# Tuning a minibinder against the Uup C-terminal domain

The target was an ABC transporter Uup C-terminal domain-containing protein from Enterobacteriaceae.

Target sequence: MALKQPAVKKSEEAAAPKAETVKRSSSKLSYKLQRELELLPQLLEDLEAKLEALQTQVADASFFSQPHEQTQKVLADMAAAEQELEQAFERWEYLEALKNGG

Starting minibinder: MKKKTKEEKLEEILELEEQFEYYLENQEELYEIYDKLRKRYERLKKTKKKKKRAKKAKEIIKQIEENIEEAFEAILEALLERLN

Here is the predicted structure of the unmutated complex.
């Protein structure tokens, strides 16, 4: 007549660990880096055009008829543009590698 | 009958020397720039989207070569005329 308490079912919530979904964070660029990567092709094109214009000046037949100060300025601007282009290419390659799981 | 004065001849000589001196002073920098431009051309040539820039770079390279040689030949020719 005394009735035993009903069987305990599993009342223990399966403590399914709230395993974080890692897919969100794997190999994806941050918003900042993705935006930079999207802008780099235009930056590279602009630097290529700048370098081409400077090189066209150096190739002008009258380039050596200018004062030394002026020729040195153009040569310095060209060297700076070459360095900027190289840095932009390296940055672009780095971000592309990072995007693809680096 | 018009003759060149001593002053006009001196000015011509000084102008030629100045052009030659600028050429010599910049020659090493120009060869360095020329070499970097050739390397840029090779990279551009391999890039499908950059073929127009590669073609332009090749034209610029050729023009630099021709201008350097023409300037040197013009100076040498003027000096040889003075020796006669």
């Amino acid at each position: 007549m005394a009735l035993k308490q009903p069987a305990v079912k599993k009342s223990e919530e399966a403590a399914a660990p709230k395993a974080e979904t890692v897919k969100r964070s794997s190999s994806k660029l941050s918003y900042k880096l993705q935006r930079e990567l999207e802008l780099l092709p235009q930056l590279l094109e602009d630097l290529e055009a700048k370098l081409e214009a400077l090189q066209t000046q150096v190739a002008d037949a009258s380039f050596f008829s200018q004062p030394h100060e002026q020729t040195q300025k153009v040569l310095a601007d060209m060297a700076a543009a070459e360095q900027e282009l190289e840095q932009a290419f390296e940055r672009w390659e780095y971000l592309e590698a990072l995007k693809n799981g680096g | 009958m018009k003759k060149k004065t001593k002053e006009e001849k001196l000015e011509e000589i000084l102008e030629l020397e100045e052009q030659f001196e600028y050429y010599l002073e910049n020659q090493e920098e120009l060869y360095e720039i020329y070499d970097k431009l050739r390397k840029r051309y090779e990279r551009l040539k391999k890039t499908k989207k950059k073929k127009k820039r590669a073609k332009k770079a090749k034209e610029i390279i050729k023009q630099i070569e021709e201008n350097i040689e023409e300037a040197f030949e013009a100076i040498l020719e003027a000096l040889l005329e003075r020796l006669n």

Every structure and binding outcome here was predicted by a computer model, and none was measured.

## Round 1: Leu44

The first swap was leucine 44 to lysine, in the binder's first helix, where the leucine only grazed the target's Glu48. The variant scored far below the starting design, which remained the baseline.

The model could not place it reliably on the target. Lysine might have looked like a good partner for glutamate, but this position may need a hydrophobic side chain.

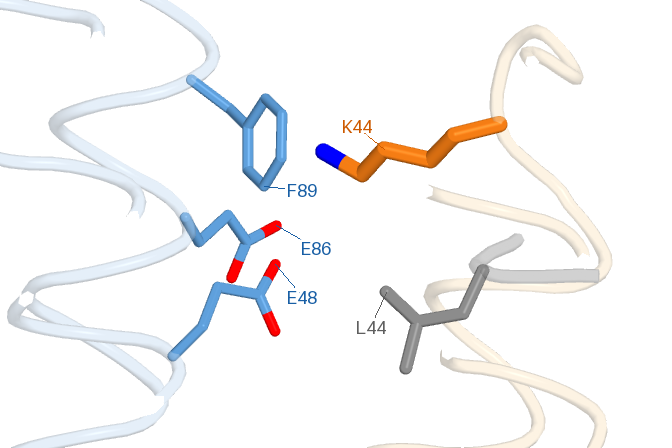
Leucine 44 (gray) to lysine (orange), overlaid on the earlier pose, with the target's Glu48, Glu86 and Phe89 in blue. Only one of the repeated predictions is pictured each time, with dashes for its possible hydrogen bonds; the description keeps to bonds found in a majority of the models.

## Round 2: Tyr22 and Arg53

This round paired tyrosine 22 to glycine with arginine 53 to glutamine. Tyr22, in the first helix, brushed the target's Phe64, Gln66 and His68. Arg53, in the loop between the binder's helices, formed salt bridges to the target's Glu45 and Glu52 and leaned on Glu48.

The modelled interaction got weaker, and both swaps were dropped. No dependable pose emerged. Glutamine cannot form salt bridges and glycine tends to loosen helices, so either could have been responsible.

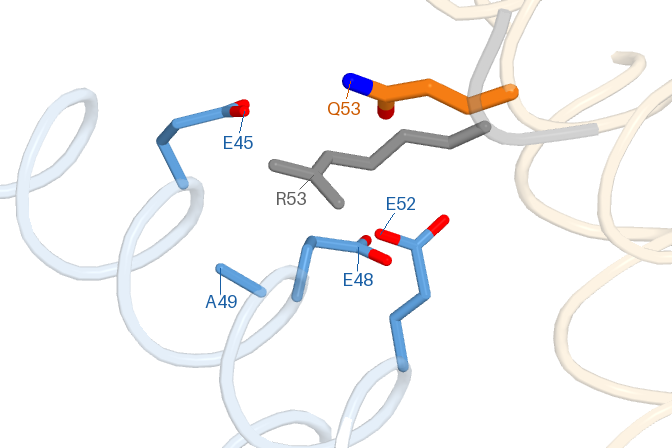
Arginine 53 to glutamine, overlaid on the earlier pose near the target's Glu45, Glu48 and Glu52.

## Round 3: Tyr23 and Arg40

Two swaps came together in the first helix: tyrosine 23 to arginine and arginine 40 to leucine. Tyr23 had no regular partner, while Arg40 made a salt bridge to the target's Glu48 and rested against Leu51.

The pair scored above the baseline and replaced it. The binder shifted, setting Leu40 against the target's Leu85, Glu86 and Phe89, while Arg23 just reached Phe64 and Ser65. The binder's Asn26 and Leu30 also gained packing on the target's Leu75. Trading a salt bridge for hydrophobic contact plausibly helped, though the two swaps could not be credited separately.

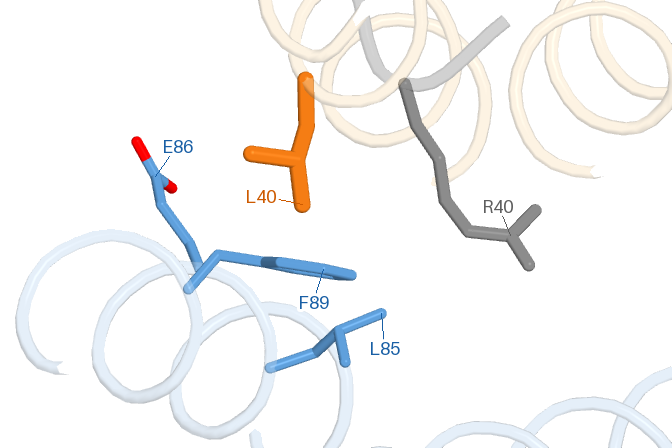
Arginine 40 to leucine beside the target's Leu85, Glu86 and Phe89, with the old binder overlaid on the new pose.

## Round 4: Thr47

Next came threonine 47 to alanine, at a loop position with no consistent target contact. The modelled interaction was essentially unchanged, so the threonine stayed.

Alanine found no partner either. A few contacts changed elsewhere, but this side chain apparently mattered little at that stage.

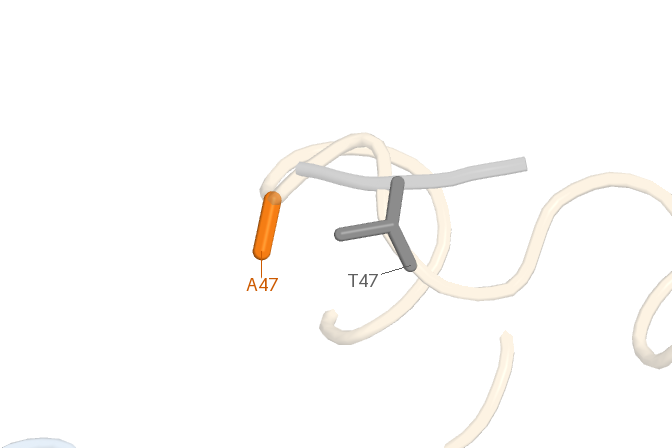
Threonine 47 to alanine, with the old binder overlaid on the new pose and no target residue near enough to draw.

## Round 5: Ile33

Isoleucine 33 to tyrosine changed a first-helix residue that sat against the target's Met78 and Ala79. The modelled interaction got much weaker, and the swap was discarded.

The variant had no convincing pose. A long aromatic side chain with a polar tip probably could not fit where the compact isoleucine had.

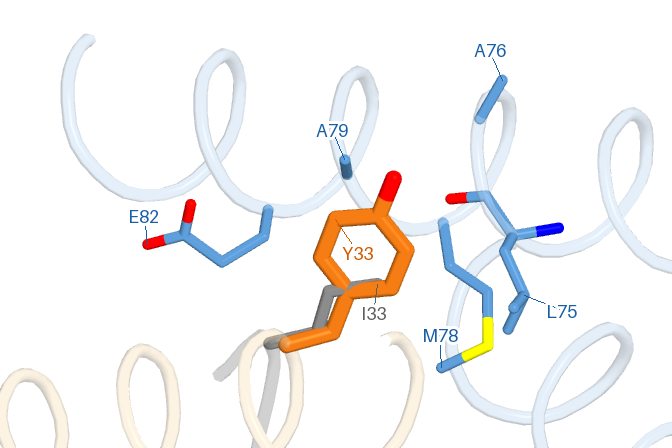
Isoleucine 33 to tyrosine, overlaid on the earlier pose near the target's Leu75, Met78 and Ala79.

## Round 6: Lys56

In the second helix, the swap was lysine 56 to leucine. The lysine had no lasting contact with the target in the baseline. This variant scored far below it and was set aside.

Its placement became uncertain, a result the contacts did not explain.

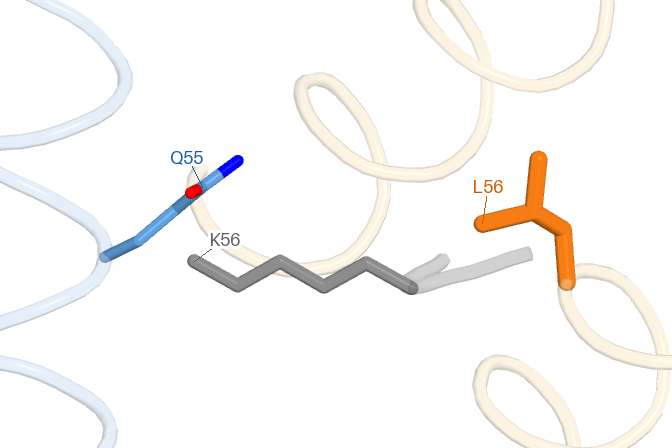
Lysine 56 to leucine, overlaid on the earlier pose near the target's Gln55.

## Round 7: Leu30 and Lys56

Leucine 30 to glycine was combined with lysine 56 to histidine. Leu30, in the first helix, nestled against the target's Val58, Leu75 and Met78, while Lys56 still lacked a steady partner.

The baseline held, as the modelled interaction got far weaker. No reliable pose was found. Removing a side chain from a hydrophobic cluster seemed a likely cause, but position 56 had already proved sensitive alone, so the blame could not be assigned.

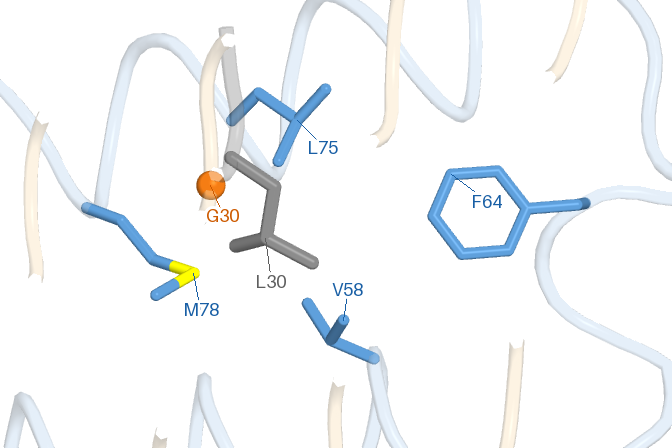
Leucine 30 to glycine, with the target's Val58, Phe64, Leu75 and Met78.

## Round 8: Asn26

Asparagine 26 to aspartate put a negative charge in the first helix. The asparagine lay against the target's Phe64 and Leu75 and hydrogen-bonded to Thr71 and Gln72.

The modelled interaction got stronger, making this the new baseline. Asp26 kept all four partners. Elsewhere, the binder's Leu37, Arg43 and Ile64 picked up packing, while Leu30 lost the target's Met78. Aspartate has nearly the same shape as asparagine, and its charge may have firmed up the hydrogen bonds.

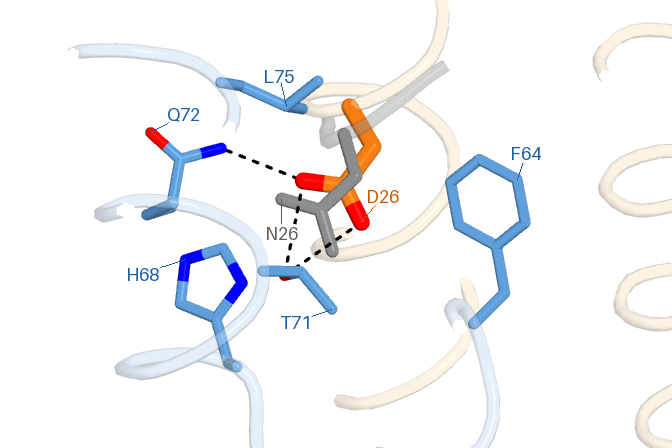
Asparagine 26 to aspartate among the target's Phe64, Thr71, Gln72 and Leu75.

## Round 9: Ile68

Isoleucine 68 to leucine rearranged a second-helix side chain that touched the target's Phe64. The result scored above the baseline and was carried forward.

Leu68 met the same ring, so the contacts offered no clear explanation. Leucine branches farther from the backbone and generally suits helices better, which may have helped.

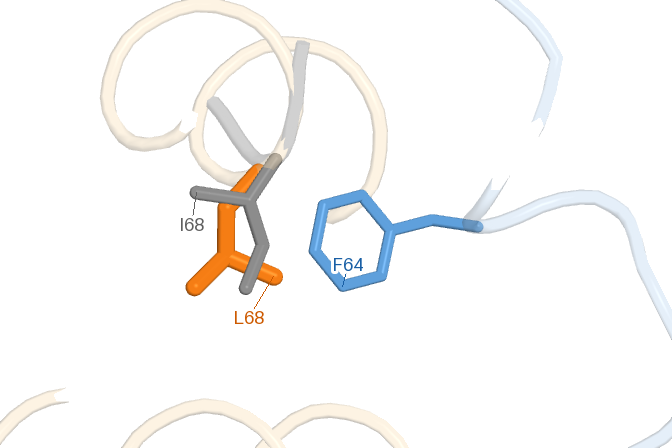
Isoleucine 68 to leucine next to the target's Phe64.

## Round 10: Leu40

Leucine 40 to alanine shortened the first-helix residue lying against the target's Leu85, Glu86 and Phe89. The alanine version scored below the baseline, so leucine stayed.

Ala40 lost Leu85 and only skimmed the other two, and the binder's Thr47 gave up a contact it had by then made with the target's Trp92. This suggested that the site needed enough hydrophobic bulk to reach the target, consistent with round 3.

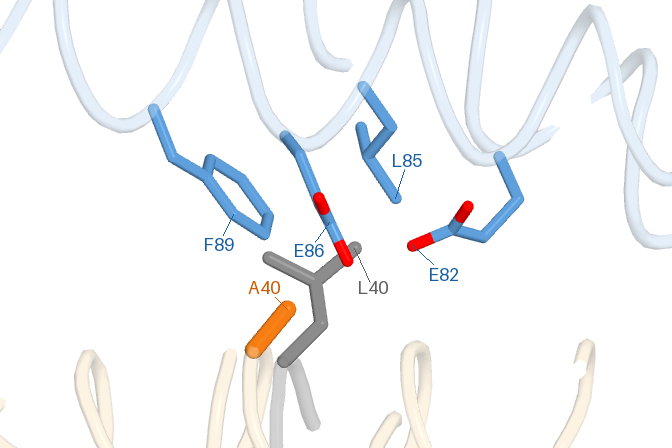
Leucine 40 to alanine, facing the target's Leu85, Glu86 and Phe89.

## Round 11: Leu37 and Asn67

This round made one swap in each helix: leucine 37 to phenylalanine and asparagine 67 to phenylalanine. Leu37 contacted the target's Leu51 and Glu82. Asn67 hydrogen-bonded to the target's backbone at Ala59 and Asp60 and touched Phe64.

A much weaker modelled interaction ruled the pair out. The binder moved, and although Phe37 kept its partners, Phe67 merely grazed the target's Gln55. The binder's Arg43 also lost its salt bridge to the target's Glu93. A phenyl ring cannot replace asparagine's hydrogen bonds, which probably hurt, though extra bulk at 37 may have contributed.

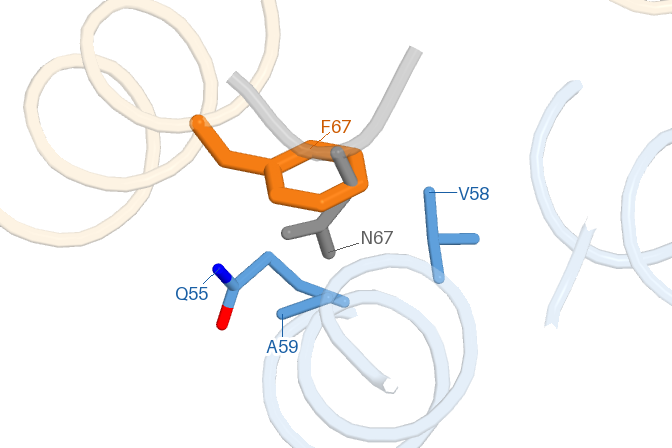
Asparagine 67 to phenylalanine near the target's Gln55, Val58 and Ala59, with the old binder overlaid on the new pose.

## Round 12: Arg53

Arginine 53 to leucine altered the loop residue that now formed salt bridges with the target's Glu45, Glu48 and Glu52. The modelled interaction weakened, and the arginine was retained.

Leu53 kept only some packing against Glu48. As with glutamine in round 2, a neutral residue seemed a poor match for this acidic patch.

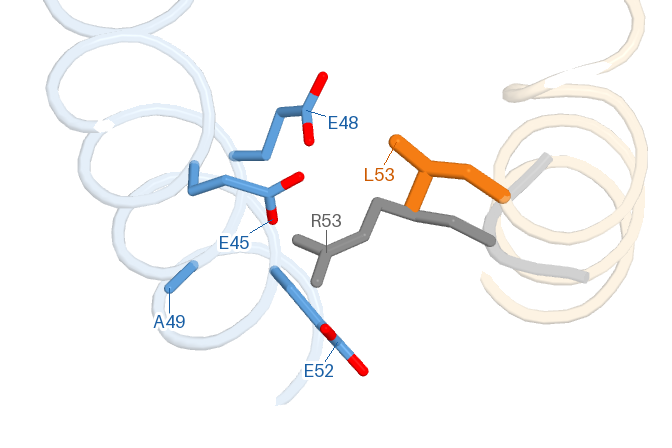
Arginine 53 to leucine, with the target's Glu45, Glu48 and Glu52.

## Round 13: Ile64

The binder's isoleucine 64 to tryptophan enlarged a second-helix residue tucked against the target's Val58, Ala59 and Phe64. It scored below the baseline and went no further.

The pose shifted, leaving the tryptophan in only faint contact with Val58 and Phe64, and the binder lost its packing on the target's Trp92. The large ring was probably too bulky to seat there.

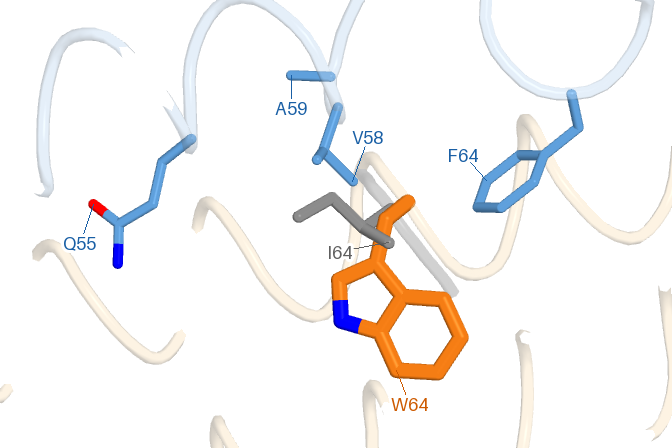
The binder's isoleucine 64 to tryptophan, near the target's Val58, Ala59 and Phe64.

## Round 14: Leu44

The binder's leucine 44 to methionine revisited a first-helix position that by now rested on the target's Phe89. The modelled interaction got weaker, leaving the baseline in place.

Met44 reached both Leu85 and Phe89, but the binder's Arg23 and Leu30 lost their packing on the target's Phe64. Methionine and the lysine of round 1 are both unbranched and flexible, so leucine's shape may have mattered along with its hydrophobicity.

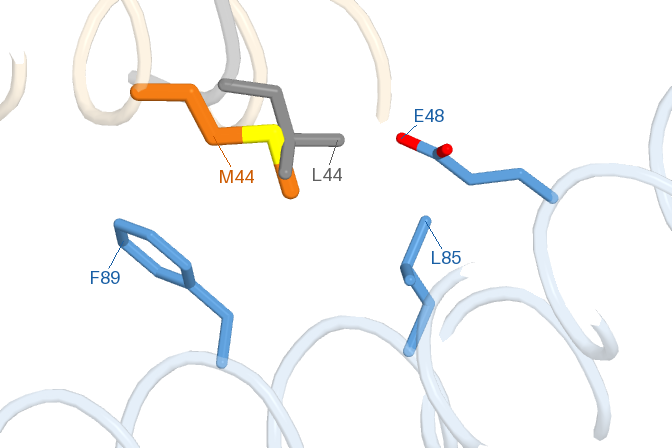
Leucine 44 to methionine beside the target's Leu85 and Phe89.

## Round 15: Lys49

Lysine 49 to tyrosine changed a loop residue with no stable target contact. The variant scored above the baseline and took its place.

Tyr49 settled against the target's Leu44, Phe89 and Trp92 and hydrogen-bonded to Glu48. The binder's Tyr34 also gained contacts with the target's Gln55 and Met78, although Lys50 lost a salt bridge. Tyrosine probably suited the site because its ring could cover hydrophobic surface while its hydroxyl reached the neighboring acid.

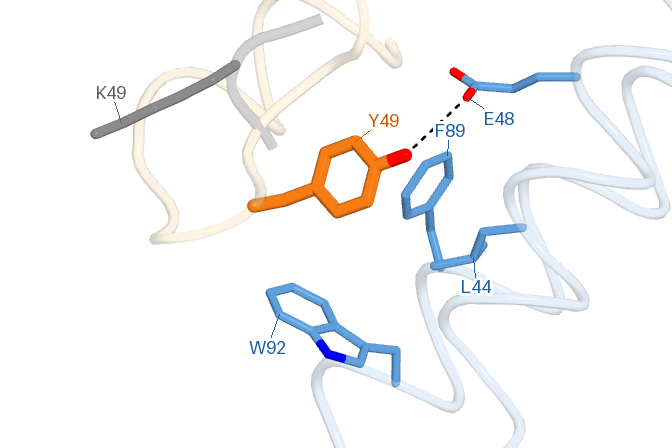
Lysine 49 to tyrosine among the target's Leu44, Glu48, Phe89 and Trp92, with the old binder overlaid on the new pose.

## Round 16: Ala57

Alanine 57 to leucine added bulk at a second-helix position that made no regular contact with the target. The modelled interaction came out weaker, so alanine remained.

Leu57 only brushed the target's Leu85. The binder shifted, losing hydrogen bonds from Arg23 to the target's Thr71 and from Tyr34 to its Gln55. The larger side chain may have nudged the helices out of position.

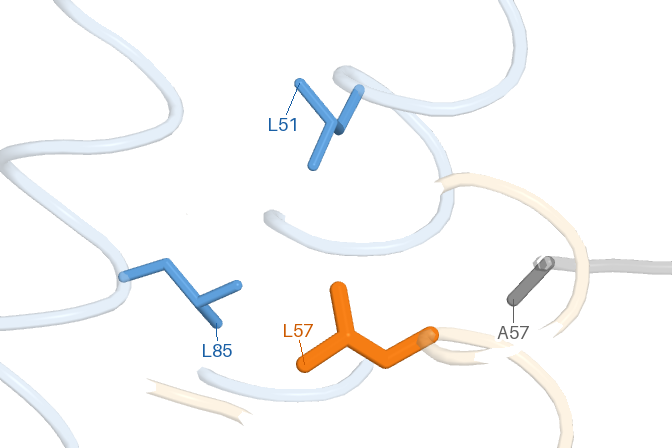
Alanine 57 to leucine near the target's Leu51 and Leu85, with the old binder overlaid on the new pose.

## Round 17: Gln27 and Leu44

Glutamine 27 to leucine accompanied leucine 44 to methionine, both in the binder's first helix. Gln27 had no steady partner, and Leu44 lay on the target's Phe89. Together they scored far below the baseline, and neither was kept.

Leu27 found no partner and Met44 stayed on Phe89, but the binder's Tyr34 lost the target's Gln55 and Met78. Methionine had already fared poorly on an earlier baseline, and Leu27's share of the loss was unclear.

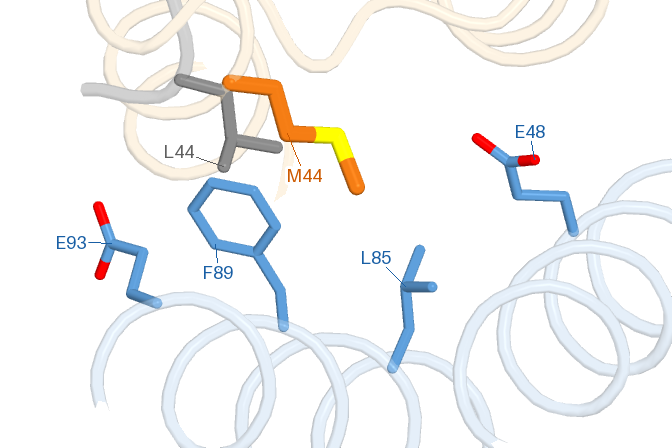
Leucine 44 to methionine, with the target's Glu48, Leu85, Phe89 and Glu93.

## Round 18: Ala78

Alanine 78 to valine changed a second-helix residue with no consistent target contact. The modelled interaction got far weaker, and the swap was rejected.

Val78 reached the target's Phe64, but the pose moved. The binder's Leu30 lost that same ring, and Lys48 lost the target's Trp92 and Glu96. One new contact apparently came at the expense of the overall fit.

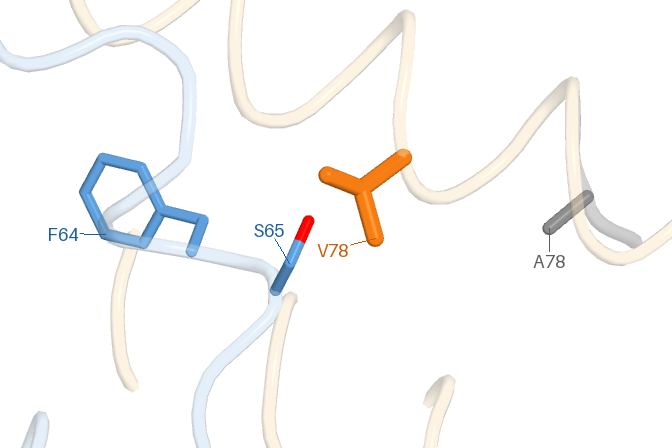
Alanine 78 to valine near the target's Phe64 and Ser65, with the old binder overlaid on the new pose.

## The resulting design

The best design came from round 15. It scored far above the start, with a confidently predicted interface, and carried five swaps: tyrosine 23 to arginine, asparagine 26 to aspartate, arginine 40 to leucine, lysine 49 to tyrosine and isoleucine 68 to leucine.

Final sequence: MKKKTKEEKLEEILELEEQFEYRLEDQEELYEIYDKLRKLYERLKKTKYKKKRAKKAKEIIKQIEENLEEAFEAILEALLERLN

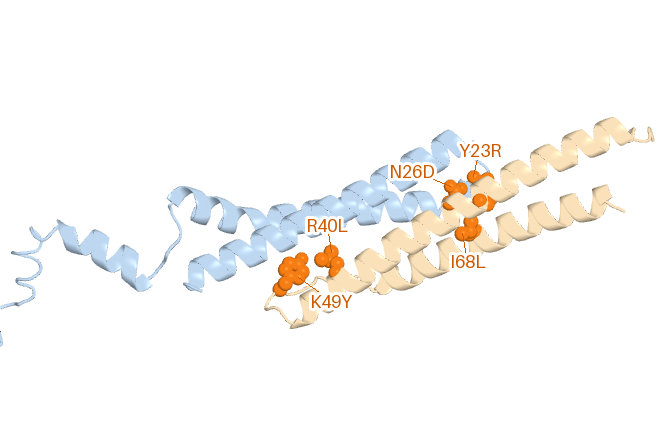
The final complex, with the target in pale blue, the binder in pale orange and the changed side chains as orange spheres.

## What this target wants

The predictions favored covering two hydrophobic regions. Around the target's Val58, Phe64, Leu75 and Met78, the binder used medium-sized aliphatic residues: Leu30, Ile33, Ile64 and Leu68. Around the target's Leu44, Leu85, Phe89 and Trp92, it used Leu40, Leu44 and the aromatic Tyr49. The binder's Leu37 and Tyr34 lay between them.

At the edges, the predictions favored matched polar groups: the binder's Asp26 by the target's Thr71, and Asn67 against the target's backbone at Ala59 and Asp60. The binder's Arg43, Lys48 and Lys52 paired with target glutamates. Arginine was also preferred at binder position 53, though it was not among the final model's contacts.

The changes to avoid, according to the predictions, were large aromatics at binder positions 33 and 64, shrinking Leu40, flexible replacements for Leu44, and extra bulk at Ala57 or Ala78. Lys56 was best left alone too, despite having no steady partner.